Side-chain replacements in a nanobody against an archaeal mannose-6-phosphate isomerase

Target, mannose-6-phosphate isomerase from Archaea: MRVNDVRVVDKPWGREVWWAFEGEYAAKVLEVKKGFRLSLQYHRKKKETMYVLSGSMLLSADGKDYEVAEGESVTILPGVKHRIKALTDLKVLEASTPELDDVVRVEDDYGRK

Starting nanobody, numbered sequentially rather than by an antibody scheme: QVQLVESGGALVQPGGSLRLSCAASGFTSGIPTYRWYRQAPGKEREWVAGIDVATGATSYEDSVKGRFTISRDDARNTVYLQMNSLKPEDTAVYYCAALVREGGPRLVASVYWGQGTQVTVSS

All structures and binding effects described here were inferred by computation, and none was measured.

Step 1 introduced L107S and S110R into the binder's CDR3, and the pair was predicted to strengthen binding. S110 had only grazed target D65 and Y66, whereas R110 lay against target K64 and Y66. The longer side chain may have added enough packing to offset the like charge of that lysine. Position 107 remained at the fringe of target E72. Both replacements were carried forward.

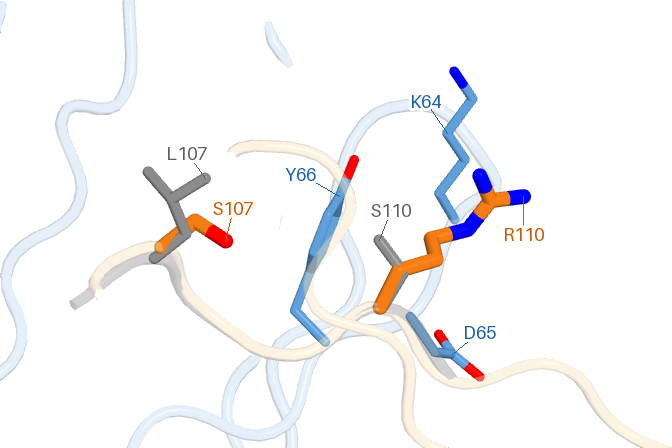
S110R and L107S near target K64, D65 and Y66, with old side chains gray, new ones orange and target residues blue. In every panel, a dashed line is a polar contact in that particular model; the text follows the consensus of the predictions, so the two can differ.

In step 2, P32R and L99A were together predicted to be helpful. P32, in CDR1, had made no lasting contact, but R32 formed a salt bridge with target E72, adding positive charge opposite an acidic patch. The smaller A99 still rested against target E67, which gained a hydrogen bond from binder T33. Binder Y37 replaced W113 against target L58, and binder E61 lost its salt bridge with target K34. This variant became the running best.

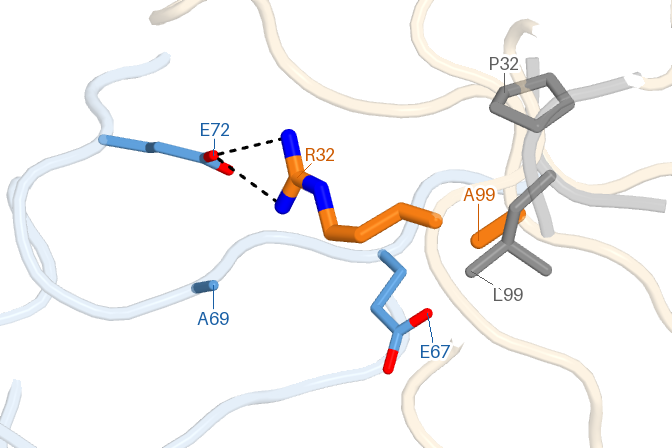
L99A and P32R with target E67, A69 and E72.

Step 3 combined T33I with R106S and was predicted to leave binding about the same. Isoleucine, lacking a hydroxyl, gave up the hydrogen bond to target E67, although a new salt bridge from binder R32 to that glutamate may have compensated. Position 106 lost only marginal contacts. Neither replacement was kept.

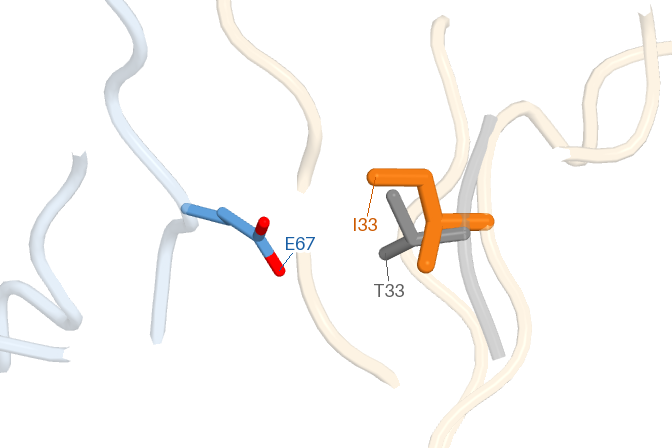
T33I beside target E67.

V108N and A109K, in step 4, were predicted to weaken binding greatly. V108 had nestled against target Y66, V68 and V74, but the polar asparagine reached only the tyrosine. K109 preserved the backbone hydrogen bond with target E67 and added salt bridges to target E67 and E72. The extra charge pairs apparently could not substitute for hydrophobic packing.

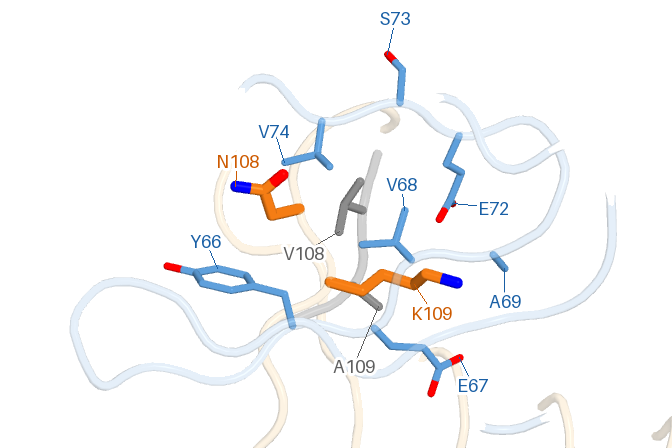
A109K and V108N with target Y66, E67, V68, E72 and V74.

Step 5 paired R35K with V111I, which were predicted to be harmful. K35 retained the salt bridge with target E67 but not arginine's packing against it, and binder Y37 left target L58. I111 made the same contacts as valine. The lost packing offered one explanation, though the added bulk at 111 could also have mattered.

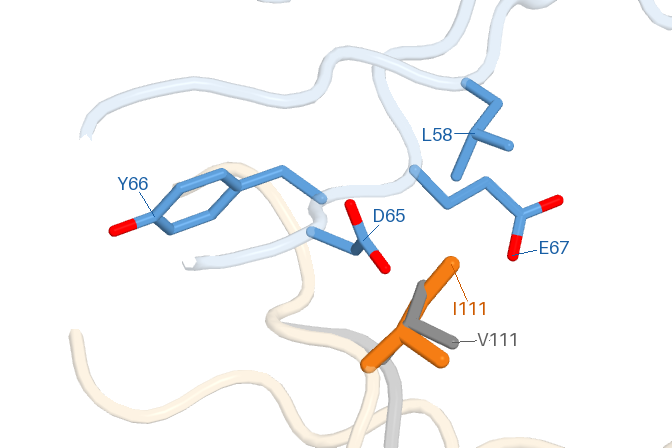
V111I with target L58, D65, Y66 and E67.

For A99W and V111A in step 6, the prediction was much weaker binding. The complex could not be modelled reliably, so the new contacts were unknown. Tryptophan may have been too large for alanine's place beside target E67, and shortening V111 may have removed packing along target D65, Y66 and E67.

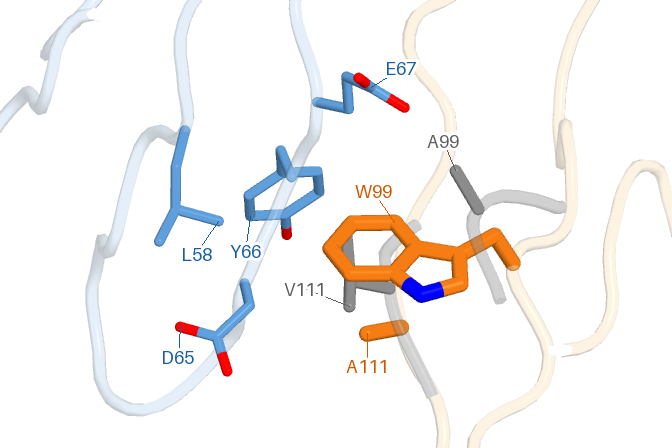
V111A and A99W with target L58, D65, Y66 and E67.

Step 7, comprising T33V and V111T, was predicted to be very harmful. T111 kept its backbone hydrogen bond and packing with target D65 but withdrew from target Y66 and E67. That glutamate also lost its contacts with binder positions 33 and 99. Because losing the T33 hydroxyl had been tolerated in step 3, polarity at 111 seemed the likelier cause.

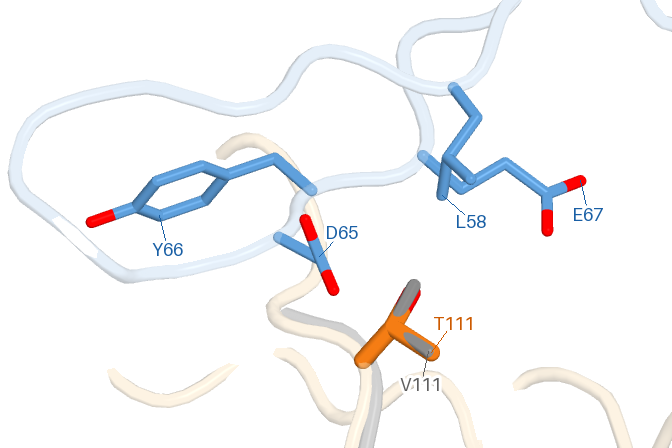
V111T with target L58, D65, Y66 and E67.

The replacements in step 8, Y34D and S107T, were predicted to be harmless but brought no gain. Neither residue at 34 engaged the target steadily, and threonine, like serine, only brushed target E72. Binder R32 gained a salt bridge with target E67, while binder V108 lost contact with target V74. The running best was unchanged.

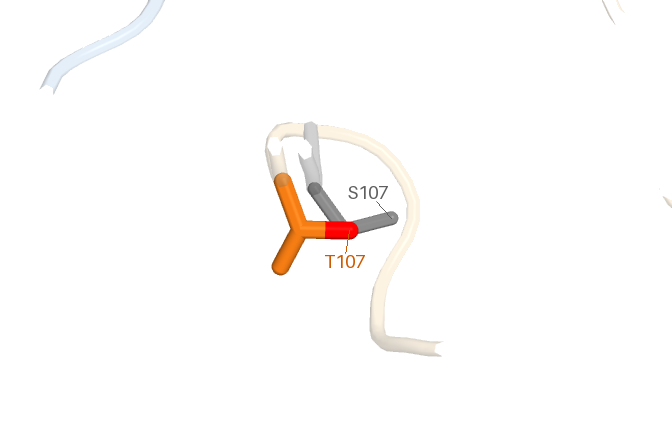
S107T, with no target residue near enough to draw.

Step 9 joined P105G to S107T, with essentially no predicted effect on binding. Position 105 had no persistent target contact as either proline or glycine, and position 107 stayed peripheral. This stretch of CDR3 appeared tolerant of change, but the pair was not retained.

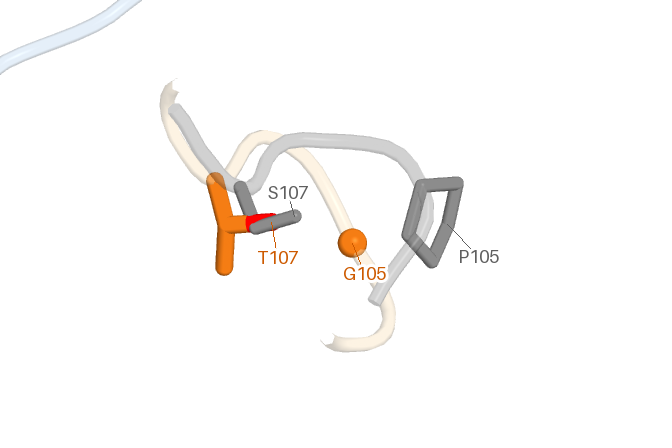
S107T and P105G, with no target residue close enough to show.

In step 10, A99S and S107G were predicted to weaken binding. S99 exchanged alanine's packing against target E67 for a hydrogen bond, while G107 remained marginal. Binder Y37 and V108 lost their contacts with target L58 and V74, respectively. A hydroxyl must shed water to bond at an interface, so the new bond may have returned too little.

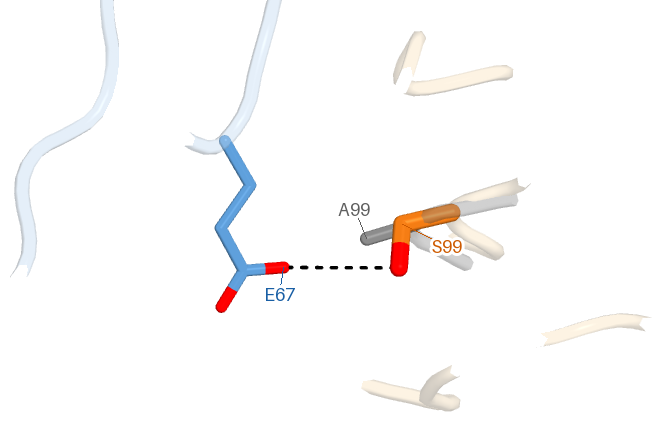
A99S beside target E67.

Step 11 brought R32N and V108K, and a large loss of binding was predicted. N32 gave up the salt bridge with target E72, while K108 placed a charge at the hydrophobic patch and no longer reached target V68. Binder T33 and A99 also disengaged from target E67. Either replacement could have been responsible, and the restored salt bridge between binder E61 and target K34 did not make up the difference.

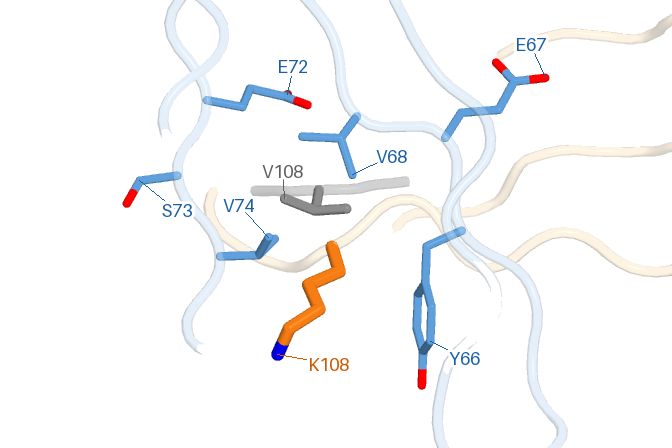
V108K with target Y66, V68, E72 and V74.

A99N with R106K, in step 12, was predicted to be harmful. Like serine before it, N99 formed a hydrogen bond to target E67 in place of packing, and binder T33 lost its own bond to that residue. K106 lost only glancing contacts. Together with step 10, this suggested that position 99 was better suited to a nonpolar side chain.

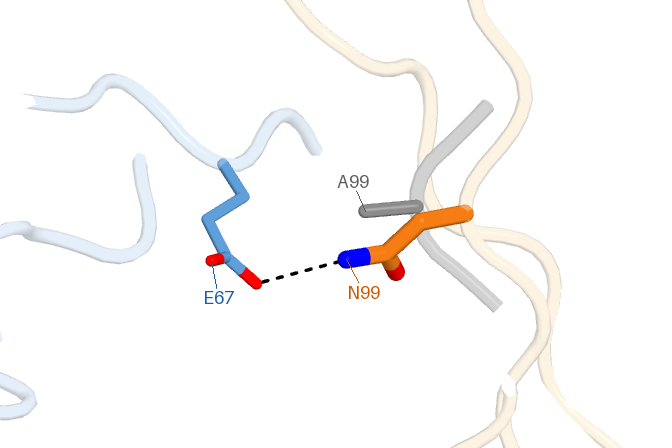
A99N beside target E67.

Step 13 tested S107R and V111H, which were predicted to weaken binding sharply. No dependable binding arrangement emerged, leaving no contacts to explain the result. The larger, more polar histidine may have fitted poorly where valine had lain along the target strand, although an effect of R107 could not be excluded.

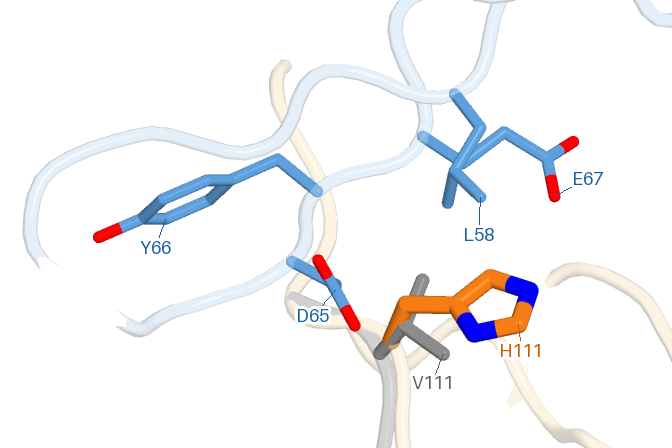
V111H with target L58, D65, Y66 and E67.

In step 14, R35L and R110Y were predicted to be severely harmful. The binder's placement was again too uncertain to interpret. Leucine could not have reproduced the R35 salt bridge with target E67, and a rigid ring may have suited the surface of target K64 and Y66 less well than flexible arginine.

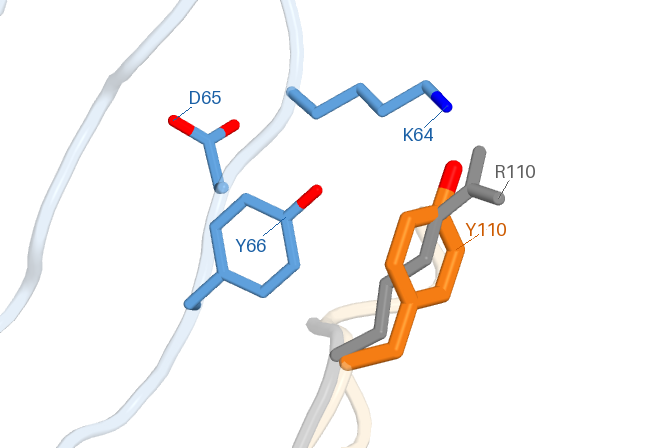
R110Y with target K64, D65 and Y66.

Step 15 combined S107T and R110P, and weaker binding was predicted. P110 still met target Y66 but not K64, and binder V108 lost contact with target V74. As S107T had appeared in two neutral pairs, proline was the more plausible cause, perhaps through its short reach or its constraint on the backbone between two hydrogen-bonded neighbors.

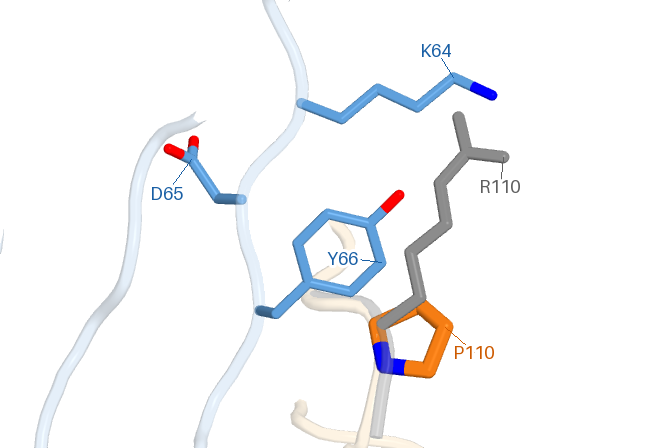
R110P with target K64, D65 and Y66.

R35T and V108I, in step 16, were predicted to be neutral overall. T35 lost the salt bridge and packing with target E67, while binder R32 acquired a salt bridge to that residue. I108 covered target Y66, V68 and V74 as valine had. Gains and losses may have cancelled, and the step 2 design remained the running best.

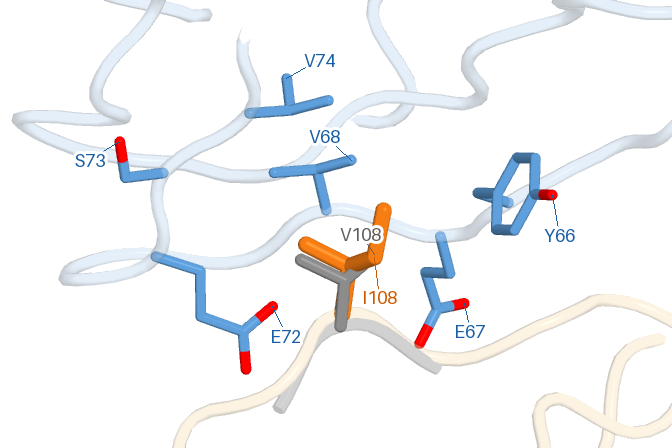
V108I with target Y66, V68, E72 and V74.

Step 17 paired S107T with V108I and was predicted to strengthen binding. The contact partners did not explain the gain, since T107 still skirted target E72 and I108 met the same three hydrophobic residues. Isoleucine's extra carbon may have filled that patch more fully, this time with binder R35 intact, but neither replacement was tested alone. Both entered the running best.

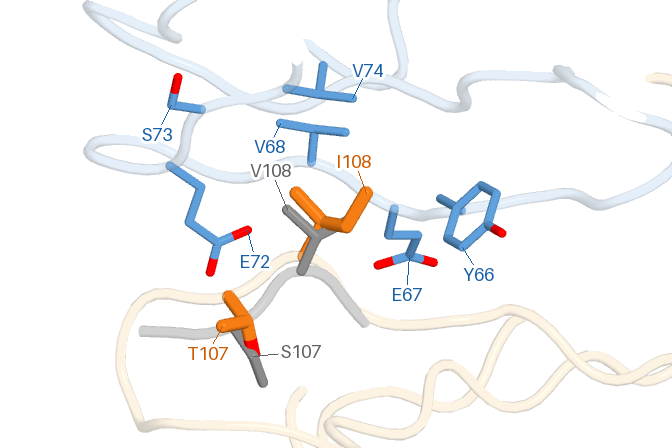
V108I and S107T with target Y66, V68, E72 and V74.

In step 18, R35Y and R106N were predicted to weaken binding substantially. R35 had lain against target E67 and L87 and formed a salt bridge with the glutamate. Tyrosine packed and hydrogen-bonded with target E67 but supplied no charge, while N106 lost only a marginal contact. Binder T33 lost its hydrogen bond, and binder I108 traded target V74 for E72. Binder R32 bridged to target E67 as in step 16, so that bridge did not guarantee compensation; the ring's bulk may have disturbed the fit.

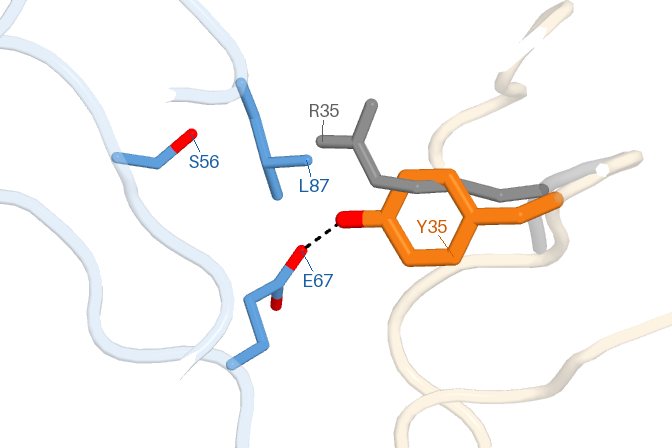
R35Y with target S56, E67 and L87.

The best design overall came from step 17. It carried P32R, L99A, L107T, V108I and S110R relative to the start and was predicted to bind far more strongly.

Final nanobody: QVQLVESGGALVQPGGSLRLSCAASGFTSGIRTYRWYRQAPGKEREWVAGIDVATGATSYEDSVKGRFTISRDDARNTVYLQMNSLKPEDTAVYYCAAAVREGGPRTIARVYWGQGTQVTVSS

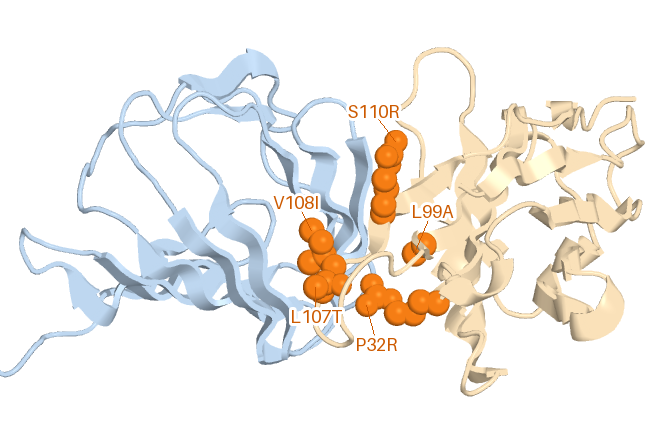
The final complex, with the target pale blue, the binder pale orange and side chains that differ from the start as orange spheres.

The predictions favored a CDR3 running along the target strand, with backbone hydrogen bonds from binder A109 and V111 to target E67 and D65, respectively. Around this pairing they favored a branched hydrophobic residue at binder 108 against target Y66, V68 and V74, valine at 111, a small nonpolar residue at 99, and arginine at 110 across target K64 and Y66. The target's acidic E67 and E72 were best matched by binder R32, R35 and R101, with a dispensable hydrogen bond from T33. Binder framework residues, including Y37, E44, W47 and W113, extended the interface but were not varied, while positions 34 and 105 to 107 appeared comparatively permissive.

Because replacements came in pairs, these individual preferences remained inferences. The predictions argued against polar or charged residues at 108, polar or bulky ones at 99, departures from valine at 111, proline or tyrosine at 110, and giving up arginine at 32 or, in most pairings, at 35. They also disfavored trading close packing for an extra hydrogen bond or salt bridge.